# Side-chain substitutions in a minibinder against TrbK

The target is the entry exclusion lipoprotein TrbK from Succinatimonas hippei, and the starting design is a 94-residue helical minibinder.

Target sequence: MKKSALIIILASLSLGTLSGCGDNAPELNNYNCTTEGLDSYRHQEGTEKEAFIQFKEQCEFKRLGSYSKEWKDTVGKLEWDCALVFDKEGNDKCIAAIKKARADLTAKYKAEANK

Starting design: DDEEDDLDEEEANEILAEAIEELKEVIEAEEEKDEEDVIEDLKKAAKSLIKKAKKNNVDKKIVIKYIGGLVLDGVDMDDIRLAALEIMSELRDN

Modelled complex:
């Protein structure tokens, strides 16, 4: 227990002090780690490729946005189900469901970030 | 043969091996290229693989399932995974 707490503290300090995303990086939260948030940061003027990759890796490490359990359990499940659909009507429906689930979670996370 | 010639995934892979390796190379290049370029390369590789499957009487359901598995296992970016699923939907019309 003490060893685990020490390891967690050291990892947190390292992440906080590194701040490898630069001055233009968005806040590390669920919304900015969605596909929409990542795409916005990637195409923002002045964003260097290395800074974007580091931000994306932080999203993944912290399991935020599109890397969250909630996203994987909904959007991700729909993706795997959709990969097994072989008729056009079924495919169109499952792709629409994926797009809707992504949009709904992104809107949810955006509302949470604006609190 | 009864109703259809069922090729398993191993037999299909052997027939289509070169085209499958091209698809894997596109997936491996994900972080080295712009997302638009990766999506375009995925579309080309998947179309080539489906064309070869048709010419060799390989069931495209087997090929599409295989493509889906490779993409969902190997691609990290959600936009690229969605684009690949859309590509598979388009390829069914061929």
């Amino acid at each position: 227990m003490k060893k685990s707490a020490l390891i967690i503290i050291l990892a947190s300090l390292s992440l906080g002090t590194l701040s490898g995303c630069g001055d233009n990086a968005p806040e590390l939260n669920n919304y900015n780690c969605t596909t929409e948030g990542l795409d916005s940061y990637r195409h923002q003027e002045g964003t260097e490729k290395e800074a974007f990759i580091q931000f994306k890796e932080q999203c993944e490490f912290k399991r935020l946005g599109s890397y969250s359990k909630e996203w994987k359990d909904t959007v991700g499940k729909l993706e795997w189900d959709c990969a097994l659909v072989f008729d056009k009507e079924g495919n169109d429906k499952c792709i629409a469901a994926i797009k809707k689930a992504r949009a709904d979670l992104t809107a949810k996370y955006k509302a949470e970030a604006n609190k | 043969d009864d109703e259809e010639d069922d090729l398993d995934e191993e037999e299909a892979n052997e027939i289509l091996a070169e085209a499958i390796e091209e698809l894997k190379e596109v997936i491996e290049a994900e972080e080295e290229k712009d997302e638009e370029d990766v999506i375009e390369d995925l579309k080309k590789a998947a179309k080539s693989l489906i064309k070869k499957a048709k010419k060799n009487n390989v069931d495209k359901k087997i090929v599409i399932k295989y493509i889906g598995g490779l993409v969902l296992d190997g691609v990290d970016m959600d936009d690229i995974r969605l684009a690949a699923l859309e590509i598979m939907s388009e390829l069914r019309d061929n």

Structures and binding effects are all computational predictions, with no experimental measurements behind them.

The binder lays helix 4 along a mostly helical face of the target, running from target T35 and W71 past E79 and A83 to the loop around F86. Binder helix 3 also reaches target F86 and W80, the loop between helices 3 and 4 sits by target K56 and E60, and helix 2 meets target R42. Each trial is made on, and compared with, the best design so far, called the reference.

## Trial 1: E31S + L72F + L85N

E31S + L72F + L85N is computed to be unfavorable, and the variant cannot be placed reliably on the target. Binder E31 has no steady contact in the reference, while L72 rests against target E79 and W80, and L85 against target E79, C82 and A83. Enlarging one leucine and making the other polar could each disturb the fit, but their effects cannot be separated.

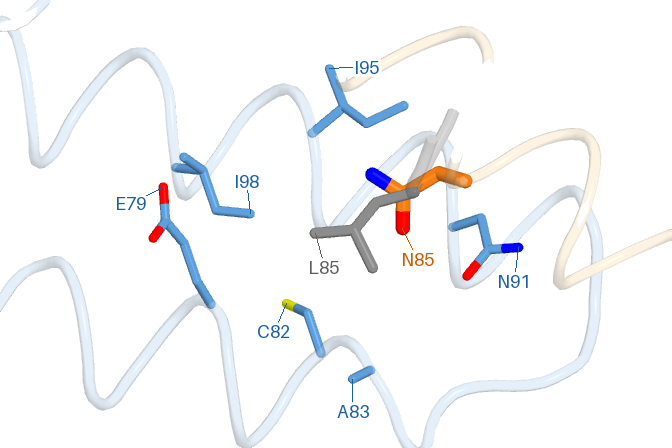
L85N near target E79, C82 and A83, with the old side chain gray, the new one orange and target residues blue. These views use one predicted model apiece and draw its polar contacts as dashes; some don't hold up in repeat predictions, and the text doesn't count them.

## Trial 2: L85A

L85A gives a poorer predicted binder, with no dependable docking arrangement. Alanine keeps this helix 4 position nonpolar but probably cannot fill the space against target E79, C82 and A83.

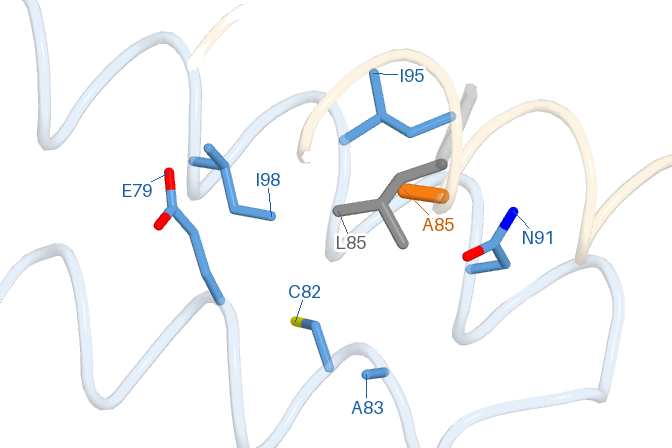
L85A with target E79, C82, A83 and I95.

## Trial 3: D78M

D78M is computed to be unfavorable and leaves the binding mode uncertain. Binder D78, at the start of helix 4, hydrogen-bonds to target T35 and W71 despite lying near the like charge of target E79. Methionine removes that repulsion but is a weak hydrogen-bond acceptor, suggesting that the polar bonds matter more.

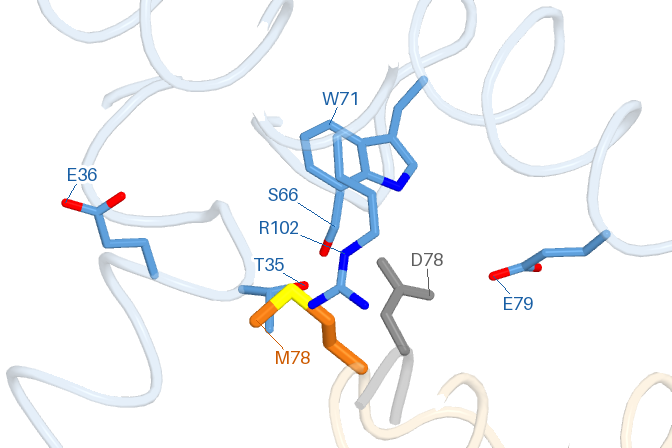
D78M, overlaid on the reference pose, with target T35, W71 and E79.

## Trial 4: L72I

With L72I the design is a poorer predicted binder, and no trustworthy complex emerges. Isoleucine is the same size as leucine but branches closer to the backbone, which may fit less well against target E79 and W80 or suit helix 3 less.

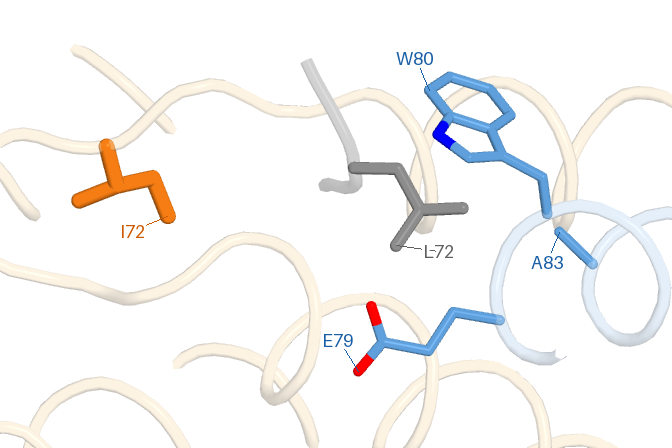
L72I, superimposed on the reference pose, beside target E79, W80 and A83.

## Trial 5: E35Q

E35Q is computed to be about neutral, so the reference stays. In helix 2, binder E35 gives up its salt bridge to target R42, and glutamine only grazes target D39 and R42. New backbone hydrogen bonds, from binder E32 to target K49 and binder K33 to target R42, may compensate.

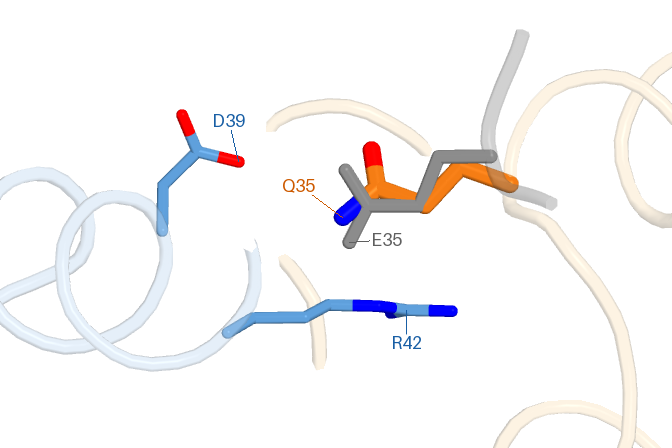
E35Q facing target D39 and R42.

## Trial 6: E35P + L82S + R92P

E35P + L82S + R92P is a poorer predicted binder, without a credible bound position. Beyond the salt bridge at E35, this alters binder L82, which leans on target I98, K99 and R102, and binder R92, which lies along target F86, D87 and K88. Prolines can break helices and serine offers little nonpolar surface, so several causes are plausible.

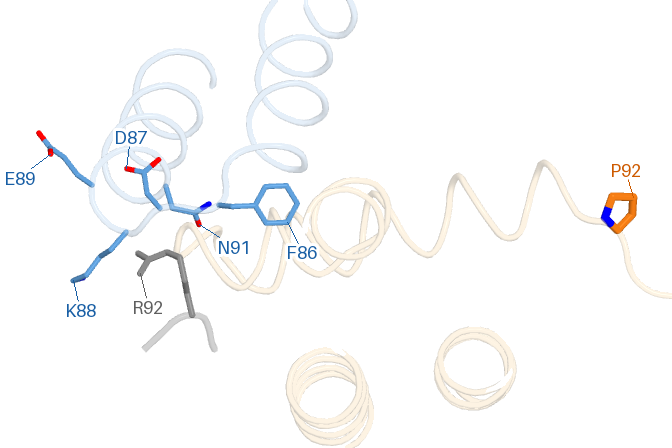
R92P, laid over the reference pose, near target F86, D87 and K88.

## Trial 7: I64A + D79Y + E86F

The combination I64A + D79Y + E86F is computed to be unfavorable, and its placement is unresolved. It shortens binder I64, which touches target F86, and replaces two acids with aromatics. That rules out the salt bridges from binder D79 to target R102 and binder E86 to target K99, though no single loss can be blamed.

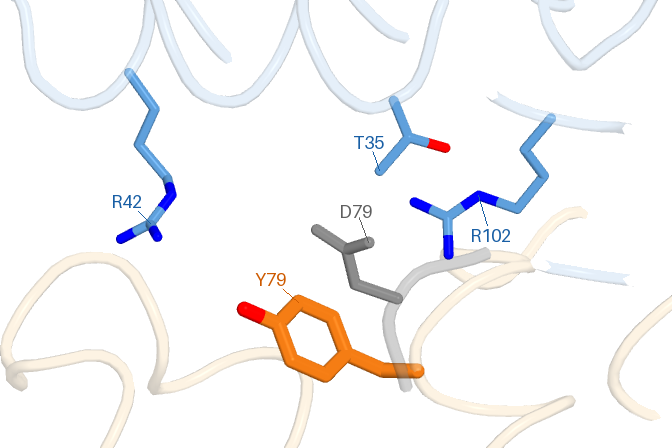
D79Y with target T35, R42 and R102.

## Trial 8: R81K

R81K keeps the charge, yet yields a poorer predicted binder with no well-defined complex. Binder R81 in helix 4 forms a salt bridge with target E79. Lysine is shorter and lacks the flat guanidinium group, so reach or hydrogen-bond geometry may matter here.

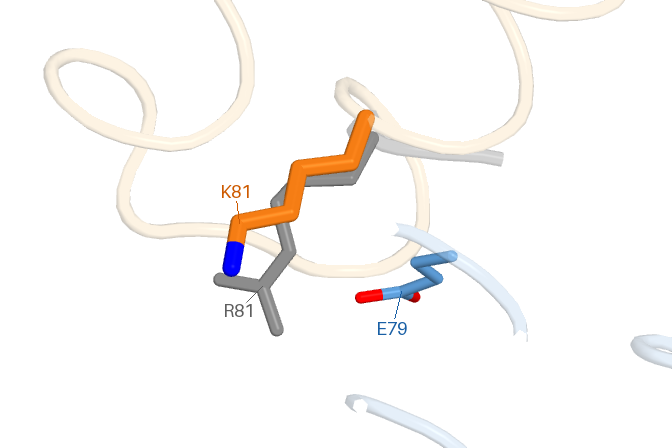
R81K opposite target E79.

## Trial 9: D76R

D76R is computed to be strongly favorable and becomes the reference. In the loop before helix 4, binder D76 sits near target E60, acid against acid. Arginine turns that repulsion into a salt bridge, the likeliest source of the gain, and the position adds a backbone hydrogen bond with target Y67. Elsewhere, binder D78 now reaches target R102, while binder L82 loses touch with target I98.

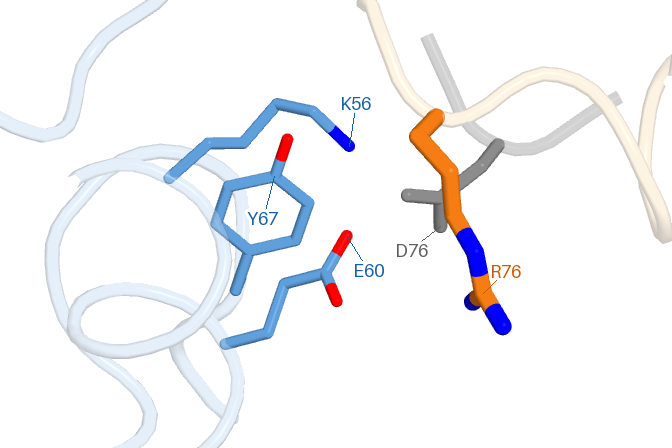
D76R among target K56, E60 and Y67.

## Trial 10: E30K

E30K makes a much poorer predicted binder, with no reliable placement. Binder E30 in helix 1 has no steady target contact, so the contacts do not explain this. The charge reversal might act through the fold or longer-range electrostatics.

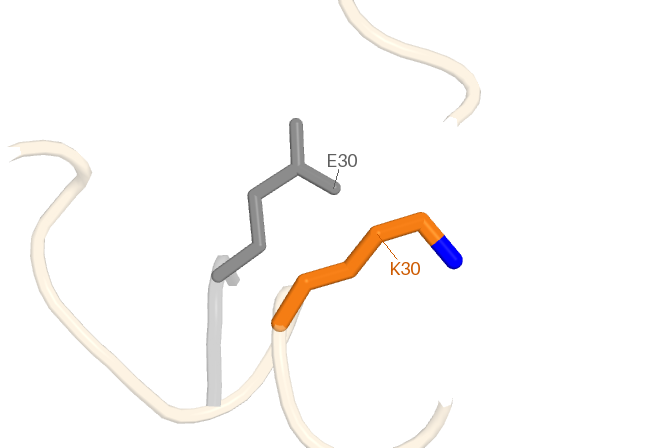
E30K, with no target residue close enough to draw.

## Trial 11: E31M + K61Y + D78E

E31M + K61Y + D78E is computed to be strongly unfavorable, and the docking becomes uncertain. In this reference, binder E31 forms a salt bridge with target K56, binder K61 touches target F86, and binder D78 bonds to target W71 and R102. Losing the first charge, adding a ring or lengthening the aspartate could each contribute.

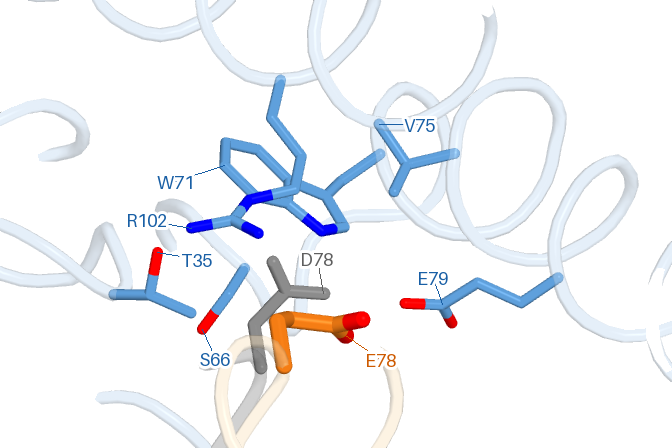
D78E with target T35, W71, E79 and R102.

## Trial 12: G68A

G68A produces a better predicted binder and is carried forward. Binder G68 in helix 3 makes no steady contact, and the added methyl only brushes target A83. Meanwhile, binder D78 and R81 sit less snugly against target R102 and E79, respectively. The contacts explain little, so the gain may come from alanine stabilizing the helix.

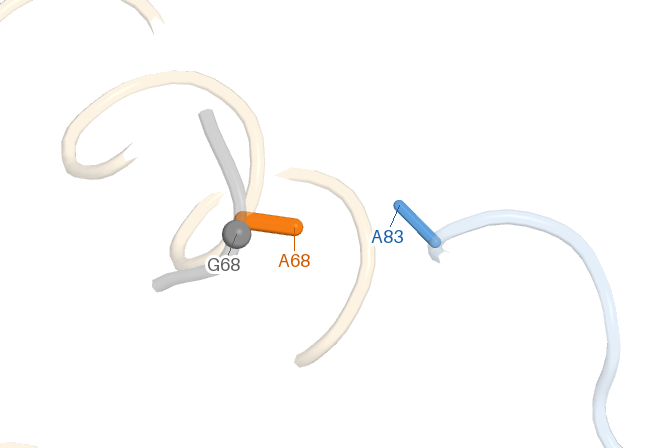
G68A beside target A83.

## Trial 13: R81Q

R81Q is computed to be strongly unfavorable, leaving no convincing bound arrangement. Glutamine cannot keep the salt bridge to target E79. Since lysine also fares worse, the position seems to need arginine's shape as well as its charge.

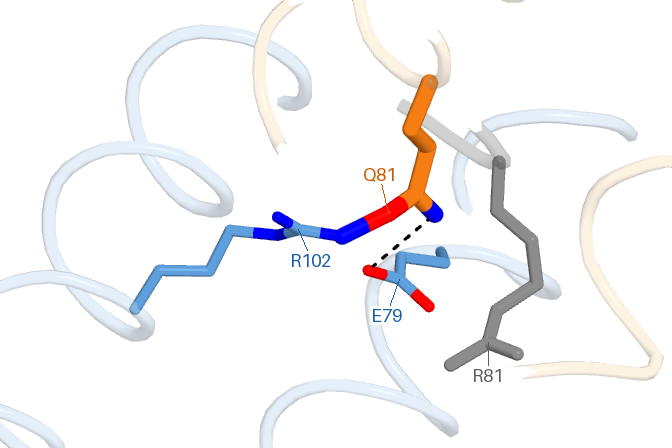
R81Q near target E79 and R102.

## Trial 14: L72A

L72A is a far poorer predicted binder, and where it sits is unclear. Alanine removes most of the surface that meets target E79 and W80. Taken with L72I, this suggests that both the bulk and the shape of leucine count.

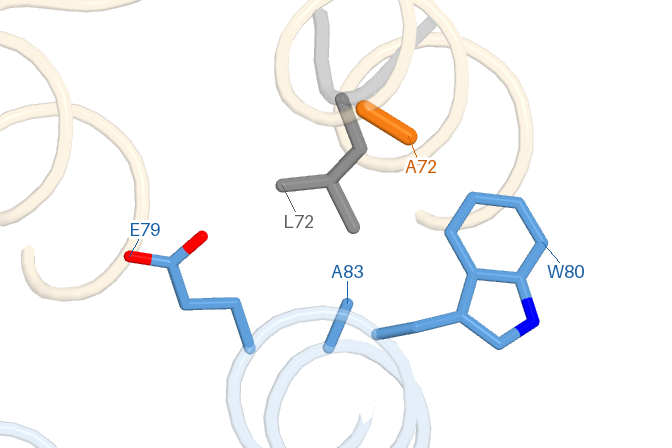
L72A with target E79, W80 and A83.

## Trial 15: D79W

D79W is computed to be strongly unfavorable. Binder D79 touches target T35 and lies near the like charge of target D39. Tryptophan keeps the contact and removes the repulsion, so the contacts do not account for the drop. A large ring may simply fit poorly at the start of helix 4.

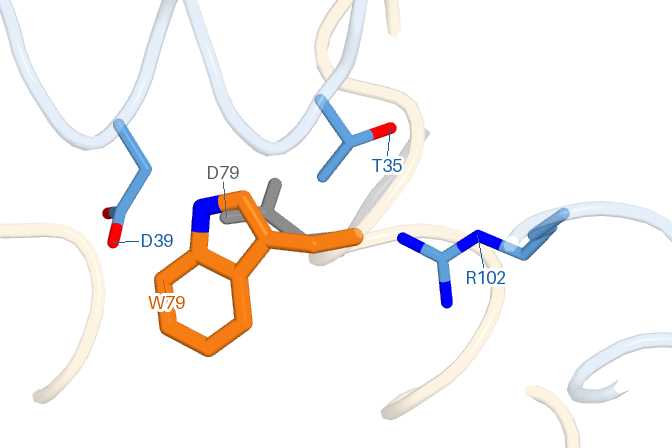
D79W near target T35, D39 and R102.

## Trial 16: K61R + R92K + D93Q

K61R + R92K + D93Q is a better predicted binder and becomes the reference. Binder R61 keeps the contact with target F86. Where binder R92 hydrogen-bonds to the backbone of target V85, lysine bonds to the backbones of target C82, A83 and V85 and also to target N91. Its compact ammonium group plausibly suits the exposed carbonyls at this helix end.

Binder Q93 adds a hydrogen bond to the backbone of target F86 and settles against target K88, which aspartate only skims. The credit belongs to the set, since no substitution is isolated.

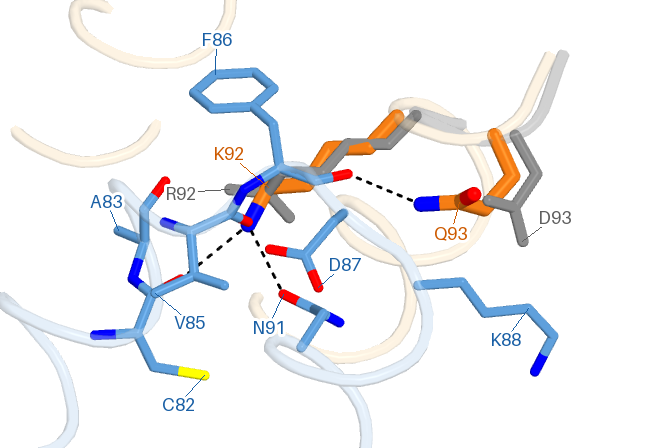
R92K and D93Q with target C82, A83, V85, F86, K88 and N91.

## Trial 17: R76Q + D78N + Q93T

R76Q + D78N + Q93T is computed to be strongly unfavorable. Binder Q76 still bonds to target Y67 but loses the salt bridge to target E60. Binder N78 touches target T35 without the aspartate's bonds to target T35, W71 and R102. Binder T93 stays against target K88 but drops the backbone bond to target F86. These polar losses probably add up, in unknown proportions.

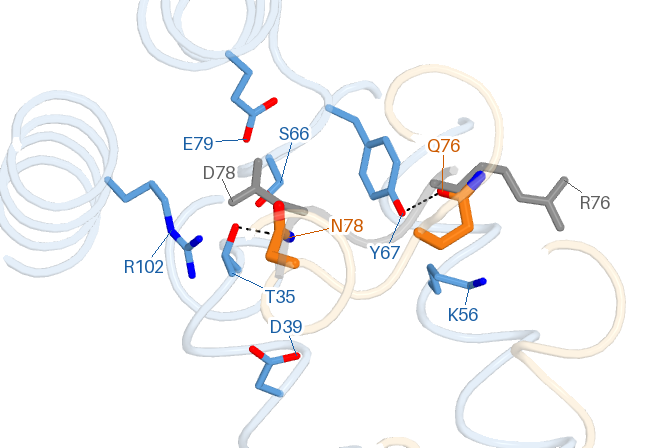
D78N and R76Q with target T35, K56, Y67 and R102.

## Trial 18: K65R + D78E + L82M

With K65R + D78E + L82M, the result is a poorer predicted binder. Binder R65 has looser contact with target L84 than lysine does. Binder E78 keeps the hydrogen bond to target W71 but loses the one to target T35, and the salt bridge to target R102 passes to binder D79. Binder M82 extends its contacts to target I95 and I98, while binder E31 loses its salt bridge to target K56. The broken polar links may outweigh the extra packing.

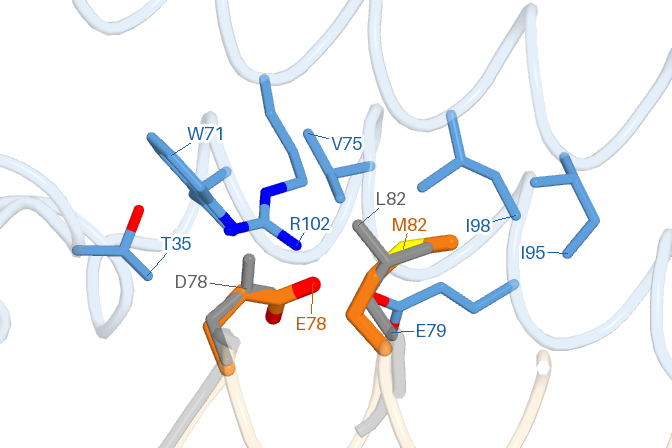
D78E and L82M with target T35, W71, I95, I98 and R102.

## Trial 19: D73E

D73E is computed to be roughly neutral and is not kept. Binder D73 in helix 3 has no steady contact, whereas the longer glutamate reaches target W80. Binder L85 loses contact with target A83, which may offset that.

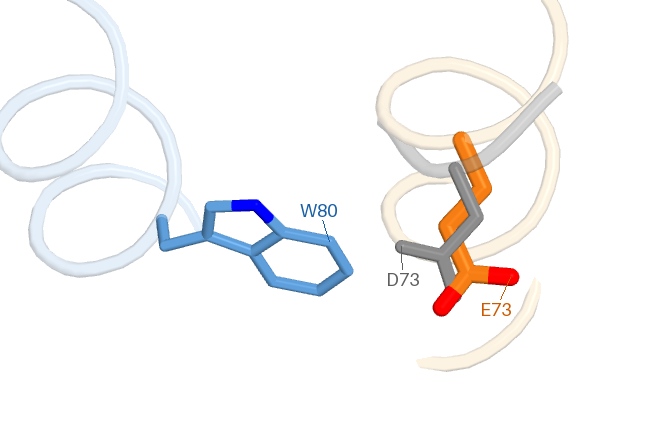
D73E next to target W80.

## The final design

The best design is the one from trial 16, carrying K61R + G68A + D76R + R92K + D93Q. It is a far better predicted binder than the start, with a confidently modelled interface.

Final sequence: DDEEDDLDEEEANEILAEAIEELKEVIEAEEEKDEEDVIEDLKKAAKSLIKKAKKNNVDKRIVIKYIAGLVLDGVRMDDIRLAALEIMSELKQN

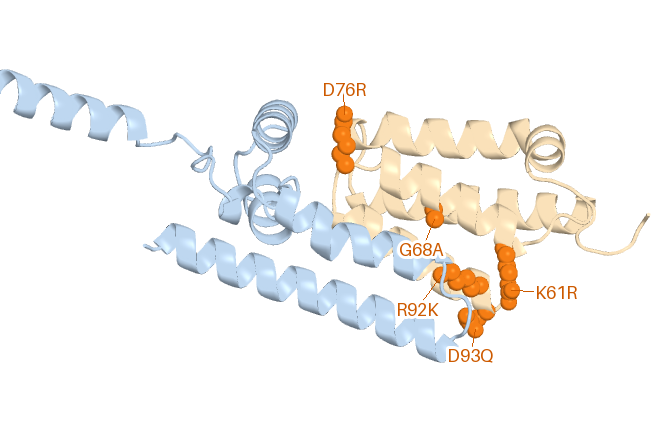
The final complex, with the target pale blue, the binder pale orange and the side chains that differ from the start as orange spheres.

## What this target wants from a binder

The predictions favor specific charge partners for the target's acids: arginine at binder position 76 for target E60, and arginine at 81 for target E79. They also favor aspartate at binder 78, whose short carboxylate side chain links target T35, W71 and R102.

For packing, they favor leucine at binder 72 and 85, covering the stretch around target E79, W80 and A83, and alanine over glycine at binder 68. Near the target F86 loop, lysine at binder 92 and glutamine at 93 supply hydrogen bonds to the target backbone, although the evidence supports them only together with R61.

The predictions argue against shrinking either leucine, isoleucine at binder 72, lysine or glutamine at 81, methionine at 78, tryptophan at 79 and aspartate at 76. Lysine at binder 30 is also disfavored, although the original residue makes no steady contact. Binder positions 35 and 73 appear more forgiving, at least of the conservative substitutions tried.